Researcher: The target is the PTS system glucose-specific EIICBA component from Corynebacterium.

Target sequence: MSSKVQAPLAGAVIPMSEVKDEVFASGMVGAGVAVVPEATGTHTVVAPLDGTLQQVLPHAFIVLHESGAGVLVHVGIDTVELEGKGFEVHKAKGEAVRAGEPVVTIDAAAVSAAGYDLTCPVVAMQGTLGEVTSATQVNAGDTLYEVSA

Starting nanobody binder: QVQLQESGGGLVQTGGSLRLSCKASGRTSSIYSMAWSRQAPGKQREFVASITWSSGDTYYSGSVKGRFTVSRDNAKETVYLQMNDLKPEDSAVYYCAALVPNDGDSDTPFSIYWGRGTQVTVSS

The two are predicted to dock like this:
Amino acid sequence: MSSKVQAPLAGAVIPMSEVKDEVFASGMVGAGVAVVPEATGTHTVVAPLDGTLQQVLPHAFIVLHESGAGVLVHVGIDTVELEGKGFEVHKAKGEAVRAGEPVVTIDAAAVSAAGYDLTCPVVAMQGTLGEVTSATQVNAGDTLYEVSA
Amino acid sequence: QVQLQESGGGLVQTGGSLRLSCKASGRTSSIYSMAWSRQAPGKQREFVASITWSSGDTYYSGSVKGRFTVSRDNAKETVYLQMNDLKPEDSAVYYCAALVPNDGDSDTPFSIYWGRGTQVTVSS
Repeated sequence: MSSKVQAPLAGAVIPMSEVKDEVFASGMVGAGVAVVPEATGTHTVVAPLDGTLQQVLPHAFIVLHESGAGVLVHVGIDTVELEGKGFEVHKAKGEAVRAGEPVVTIDAAAVSAAGYDLTCPVVAMQGTLGEVTSATQVNAGDTLYEVSA
Repeated sequence: QVQLQESGGGLVQTGGSLRLSCKASGRTSSIYSMAWSRQAPGKQREFVASITWSSGDTYYSGSVKGRFTVSRDNAKETVYLQMNDLKPEDSAVYYCAALVPNDGDSDTPFSIYWGRGTQVTVSS
């Protein structure tokens, strides 16, 4: 059984191999794609599938689906260094979520002005990647790929 | 904690082959994936190859694809890098890395553990 993983925010879609971070680009974290949002305004990052928030940080969260598939959304590259500055967290670890529910909001203008790459890897950490979108641009809620446990 | 120990480096002629090993120890059941990276003098460390521990899925940098093969032996908790058709530009210190997902109390979603490295020198 497979589940659809939705874009957690709007932006350009790039292959994981093009992410400018060796750990993501190498597939060490898992397969997936990344979304590159506009460097202006604020963006609300939503849950990409139904499940339970296994981890929630200002710059990253993991949704564990009841099938056992796990999806990491990492908001920006090296953004842990900001120690939460530029982020507003809307959910807590252990909360149930549905796809489309807000998890964090990023001040993209401020984070970009601080010199950080806004690229957001959307990674299947637990599960097998199925069909991947051919779209090069998405809105929040558009399907990125399918995952099965 | 995870500890990594590389072995199998050495001197080899252009066109030759070499097999690197990386033995993992400690809390190895926590390992999600392992990788090889390399660093030549005066250059940044670069990704070479990786393997997901449970699925066996592999990934390669473009510079080594078709010449290098990463593989694993889960029973020995070891990952290998078979390097064929070696070139002088493959000369570097090769590092093994392991990715471990953190629990929900960490301020990062995963940790990376690195070995000490093993030298590979490809002579003309």

Modeller: All structures and binding effects discussed here are computed predictions rather than measurements.

Researcher: Which way does binding move when the binder changes leucine 99 to asparagine and proline 109 to leucine, both in CDR3?

Modeller: Downward: predicted binding deteriorates, so the starting design remains the incumbent. Leu109 keeps proline's contacts with target Ala60 and Leu72 and adds Gln55, Leu57 and Ile62. Asn99 hydrogen-bonds to the backbone of target Met28 but gives up packing against Val29. Putting a polar group on that greasy patch may cost more than Leu109 gains.

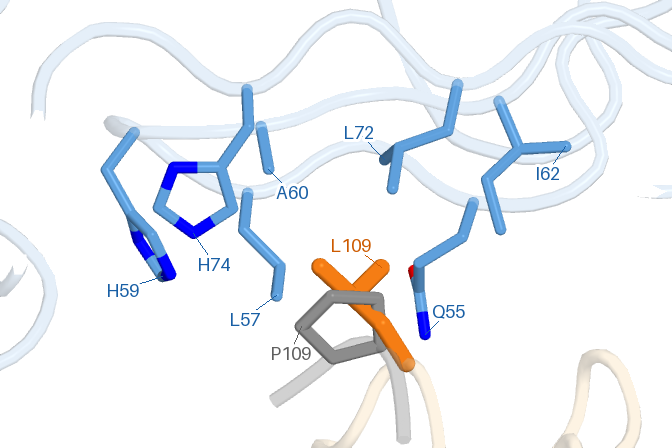
Proline 109 to leucine near target Leu57, Ala60, Ile62 and Leu72, with the old side chain gray, the new orange and target residues blue. In every panel, a dashed line is a polar contact in that particular model; the description keeps to bonds found in a majority of the models.

Researcher: With tyrosine 59 to aspartate in CDR2 and phenylalanine 110 to methionine in CDR3, does the binder become less sticky?

Modeller: Yes, it is predicted to be far less sticky. In the incumbent, Tyr59 lies against target Ser26 and Gly27, and Phe110 against target Val23, Phe24 and Val29. The mutant cannot be placed reliably on the target, so its contacts are unknown.

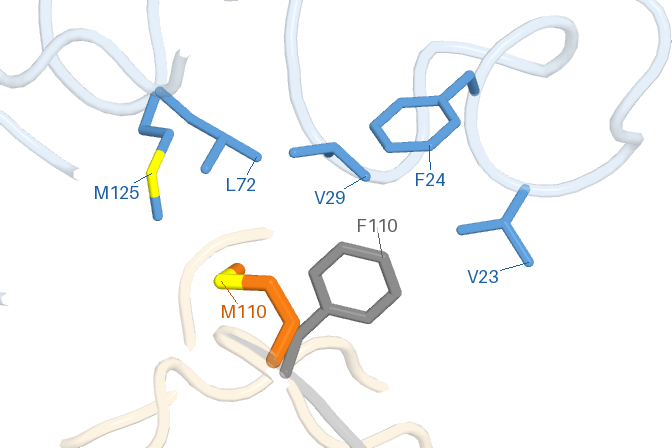
Phenylalanine 110 to methionine, with target Val23, Phe24 and Val29.

Researcher: Good or bad for binding: leucine 99 to threonine with isoleucine 112 to leucine, in CDR3?

Modeller: Very bad, by prediction. Like asparagine, Thr99 bonds to the backbone of target Met28 and loses Val29. Leu112 only grazes target Val23, where isoleucine packs, and binder Ser37 loses its hydrogen bond to target Glu22. The recurring pattern suggests that a polar bond at 99 is a poor substitute for leucine's packing.

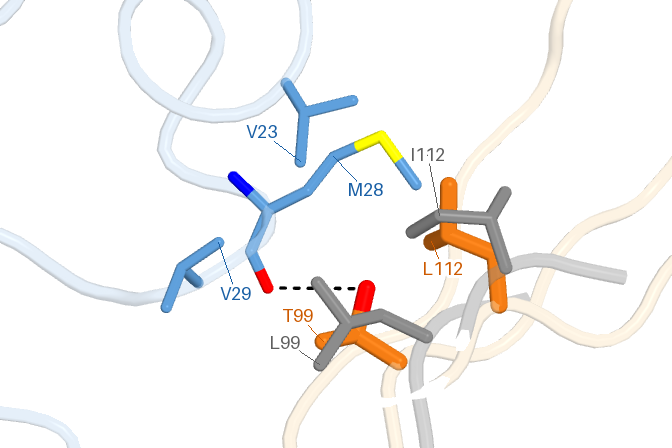
Leucine 99 to threonine and isoleucine 112 to leucine, with target Val23, Met28 and Val29.

Researcher: Does serine 50 to tryptophan in CDR2, with threonine 108 to valine in CDR3, bind more tightly than the incumbent?

Modeller: No; computed binding is far weaker, and no dependable pose emerges. The incumbent's Ser50 hydrogen-bonds to the backbone of target Ser26, while its Thr108 backbone bonds to target Gln55. Tryptophan may be too large for serine's place, though no new contacts can confirm that.

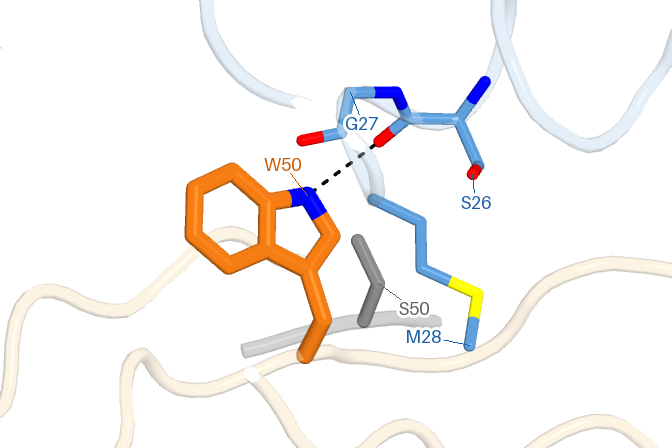
Serine 50 to tryptophan, with target Ser26, Gly27 and Met28.

Researcher: In which direction do threonine 52 to isoleucine in CDR2 and aspartate 107 to proline in CDR3 take binding?

Modeller: Upward: modelled binding improves, and both mutations carry forward. Thr52 merely brushes target Gly27, whereas Ile52 packs against target Met28, a suitable hydrophobic partner. Pro107, like aspartate, hardly meets the target but may stiffen the loop. Binder Tyr32 gains a bond to the backbone of target Val29, while binder Thr108 loses its bond to target Gln55. Either mutation could be responsible.

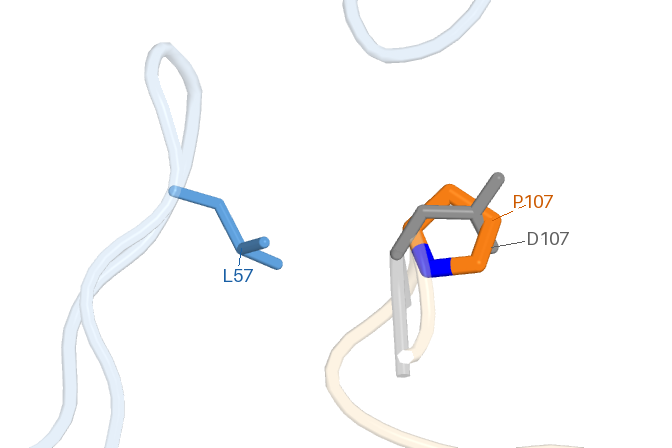
Aspartate 107 to proline, beside target Leu57.

Researcher: Is the binder less sticky with tyrosine 32 to glutamine in CDR1 and phenylalanine 110 to leucine?

Modeller: Yes, much less sticky in the prediction. Gln32 preserves the hydrogen bonds to the backbones of target Val29 and Met125, but not the ring's packing against them. Leu110 holds target Val29 and lets go of Val23 and Phe24. Reduced nonpolar contact is a plausible cause.

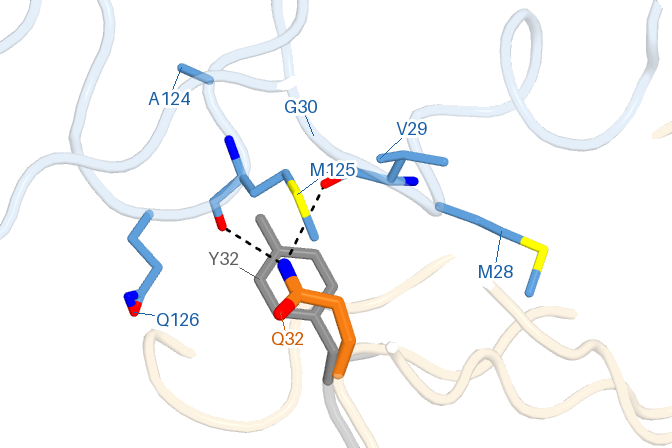
Tyrosine 32 to glutamine, with target Met28, Val29 and Met125.

Researcher: Are serine 106 to threonine and threonine 108 to methionine, in CDR3, good or bad for binding?

Modeller: Bad, by a large predicted margin. Both original residues only skim the target, as does Thr106. Met108 adds packing against target Val80, and the backbone of binder Pro107 gains a bond to target His59. These contacts do not explain the decline.

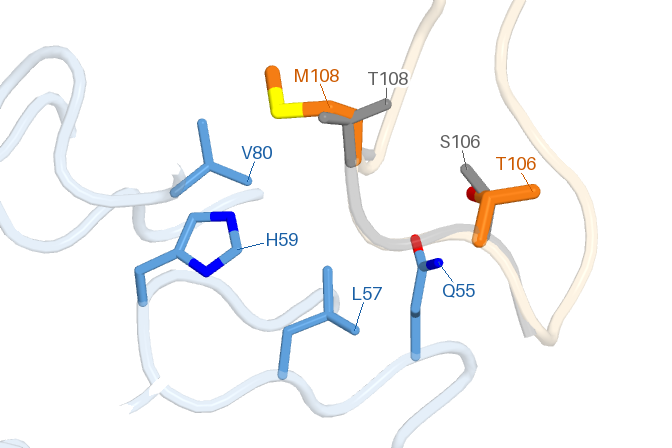
Serine 106 to threonine and threonine 108 to methionine, with target Gln55, Leu57, His59 and Val80.

Researcher: Does tyrosine 32 to aspartate with tyrosine 59 to serine give tighter binding than the incumbent?

Modeller: No; binding is expected to be much weaker. Asp32 loses both hydrogen bonds and the packing at target Val29 and Met125, and Ser59 no longer rests on target Gly27. A short, charged side chain at 32 probably suits its hydrophobic neighbours poorly.

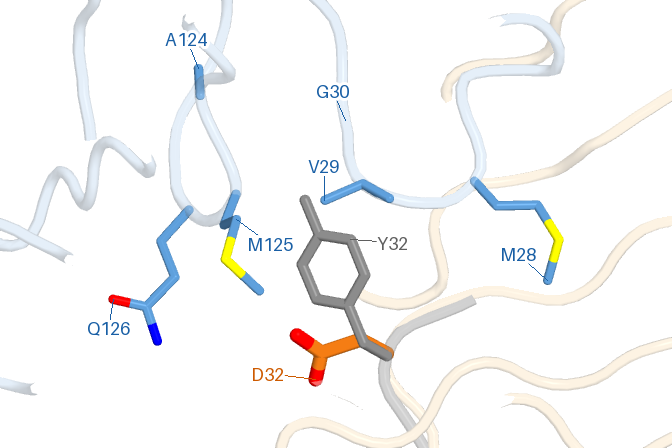
Tyrosine 32 to aspartate, with target Met28, Val29 and Met125.

Researcher: Which way does binding go with tyrosine 32 to histidine and proline 109 to isoleucine?

Modeller: Upward: predicted binding improves, making this mutant the incumbent. His32 retains ring packing against target Val29 and Met125, plus the bond to the Val29 backbone. Where Pro109 packs only against target Leu72, Ile109 also reaches target Gln55, Leu57, Ala60 and Ile62. Covering that largely hydrophobic strand surface may outweigh the hydrogen bonds lost to target Met125 and, from binder Ser37, to target Glu22.

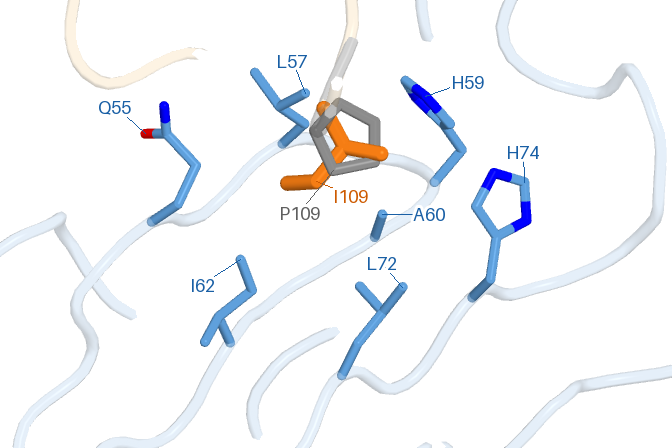
Proline 109 to isoleucine, with target Gln55, Leu57, Ala60, Ile62 and Leu72.

Researcher: Do serine 50 to proline and proline 107 to alanine make the binder less sticky?

Modeller: No, it is about equally sticky as modelled, and the incumbent stays. Pro50 exchanges serine's hydrogen bond for packing against target Ser26 and Met28, while Ala107 remains peripheral. Binder Phe47 gains packing but loses its bond to target Glu22, and some CDR3 packing disappears. The gains and losses may cancel.

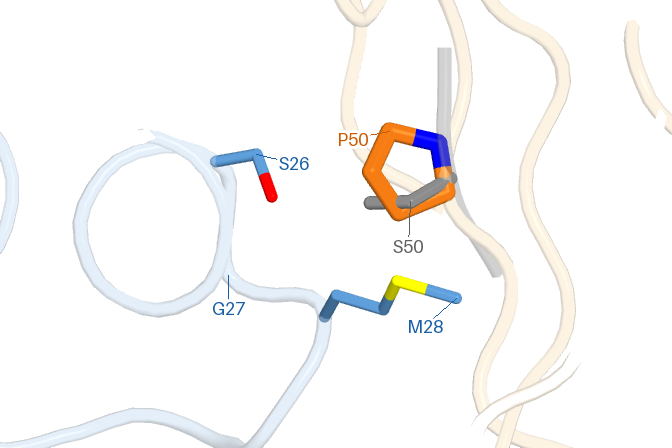
Serine 50 to proline, with target Ser26, Gly27 and Met28.

Researcher: Good or bad for binding: alanine 35 to valine in CDR1 with leucine 99 to isoleucine?

Modeller: Very bad, according to the prediction. Both positions still pack against target Met28, but binder Ser33 stops doing so. Binder Ser50 also loses its bond to target Ser26, and binder Pro101 its packing on target Met125. Branching close to the backbone may crowd the fit around Met28, even though the chemistry stays hydrophobic.

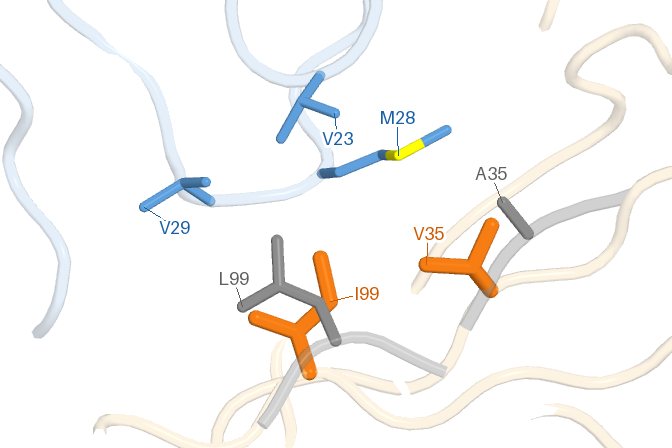
Alanine 35 to valine and leucine 99 to isoleucine, with target Val23, Met28 and Val29.

Researcher: With histidine 32 to methionine and tyrosine 59 to histidine, does the binder hold on more tightly?

Modeller: No; modelled binding is far weaker. Met32 still packs against target Val29 and Met125 but lacks histidine's hydrogen bond. The binder's new His59 keeps target Ser26 and loses Gly27, and binder Phe47 parts from target Glu22. Lost hydrogen bonds may contribute, but neither mutation can be singled out.

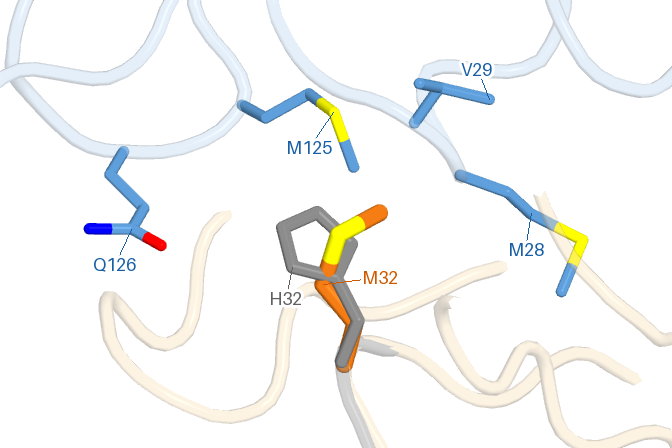
Histidine 32 to methionine, with target Val29 and Met125.

Researcher: Does binding go up or down with serine 50 to leucine and, in CDR3, glycine 104 to glutamine?

Modeller: Down: computed binding deteriorates sharply. Serine's bond to target Ser26 and glycine's light touch on target Gln55 and Lys93 vanish, and neither replacement finds a consistent partner. The binder shifts, pulling its Phe47 off target Glu22 and its Tyr59 off target Gly27. As with tryptophan, bulk at 50 may be the problem.

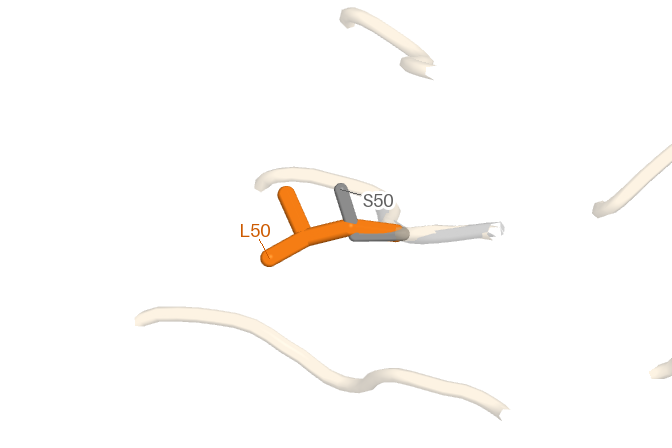
Serine 50 to leucine, with the old binder laid onto the new pose and no target residue near enough to draw.

Researcher: Is the binder less sticky after serine 33 to threonine in CDR1 and glycine 104 to leucine?

Modeller: Yes, far less sticky by prediction. Thr33 keeps serine's packing and hydrogen bond at target Met28, and the Leu104 backbone gains a bond to target Gln55. However, binder His32 switches its bond from target Val29 to Met125, and binder Ser50 loses its bond to target Ser26. These rearrangements do not clearly account for so large a drop.

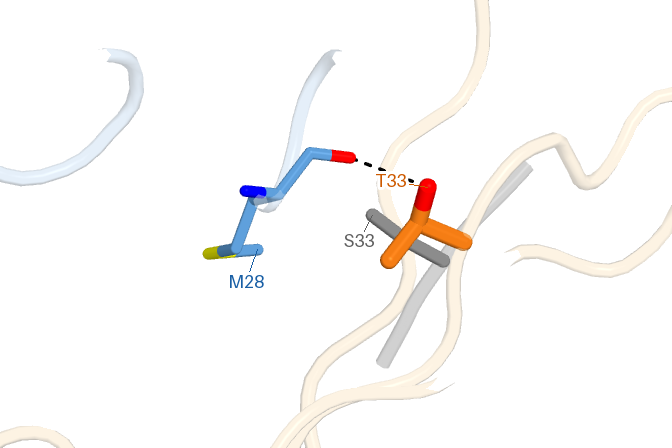
Serine 33 to threonine, beside target Met28.

Researcher: Are proline 101 to glutamine and isoleucine 112 to leucine, in CDR3, good or bad for binding?

Modeller: Good, in the prediction, and both join the incumbent. Gln101 gives up proline's packing against target Met125, only brushing it, Gln54 and Ile62. Position 112 moves its contact from target Val23 to Met28. Binder Leu99 picks up target Val23, and binder Phe110 trades target Val23 and Phe24 for Met125. This repacking may be the benefit. Leu112 also appears in the much poorer Thr99 mutant, so any value it has may depend on its neighbours.

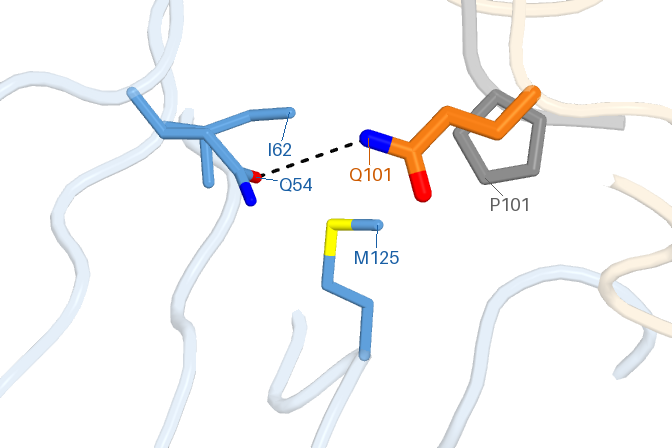
Proline 101 to glutamine, with target Gln54, Ile62 and Met125.

Researcher: Does tyrosine 59 to serine with phenylalanine 110 to leucine bind more tightly than the incumbent?

Modeller: No, predicted binding is essentially unchanged, so neither is kept. Ser59 loses packing against target Gly27, and Leu110 keeps target Val29 but loses Met125. Binder Ser50 and Ile52 also lose contacts. Perhaps compensating, binder Gln101 settles against target Met125, and binder Ile109 adds target Phe61 and Leu72. Both mutations fare badly alongside the earlier changes at 32, which casts suspicion on that position, although the backgrounds differ.

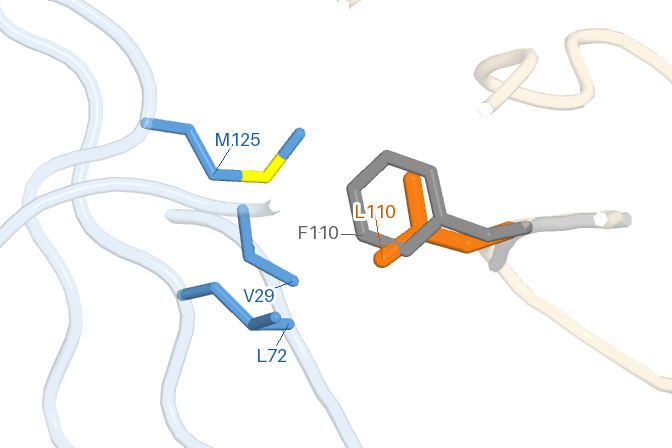
Phenylalanine 110 to leucine, with target Val29, Leu72 and Met125.

Researcher: Which design is best overall?

Modeller: The incumbent, whose new residues are His32, Ile52, Gln101, Pro107, Ile109 and Leu112. It is predicted to bind far better than the starting design, with a confidently modelled interface.

Final sequence: QVQLQESGGGLVQTGGSLRLSCKASGRTSSIHSMAWSRQAPGKQREFVASIIWSSGDTYYSGSVKGRFTVSRDNAKETVYLQMNDLKPEDSAVYYCAALVQNDGDSPTIFSLYWGRGTQVTVSS

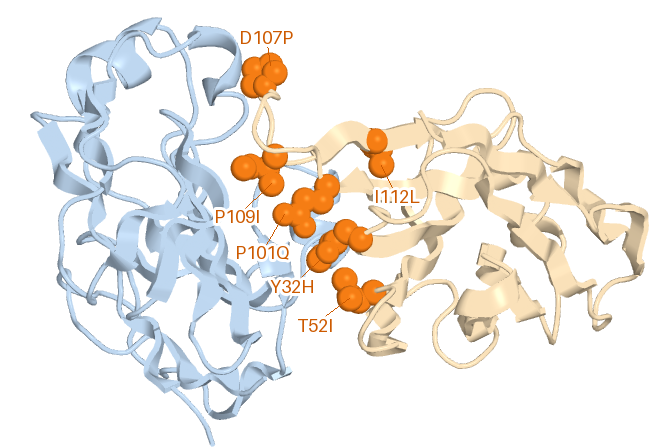
The final complex, with the target pale blue, the binder pale orange and side chains that differ from the start as orange spheres.

Researcher: What does this target want from a binder?

Modeller: The predictions favor hydrophobic cover on two patches. Target Val23, Met28, Val29 and Met125 are met by binder Ile52, Leu99, Phe110 and Leu112, while the target strands around Leu57, Ala60 and Ile62 take an aliphatic side chain such as Ile109. They also favor a ring at binder position 32 that both packs and hydrogen-bonds, and small residues at 33, 35 and 50, where the two serines bond to the target backbone. The backbones of binder Phe47 and Gly104 add bonds to target Glu22 and Gln55, respectively.

The predictions disfavor bulk at 50, polar or beta-branched replacements for Leu99, and losing the ring at 32, whereas the rings at 59 and 110 can be spared in at least one setting. Because the mutations come in pairs, each single-position preference remains an inference.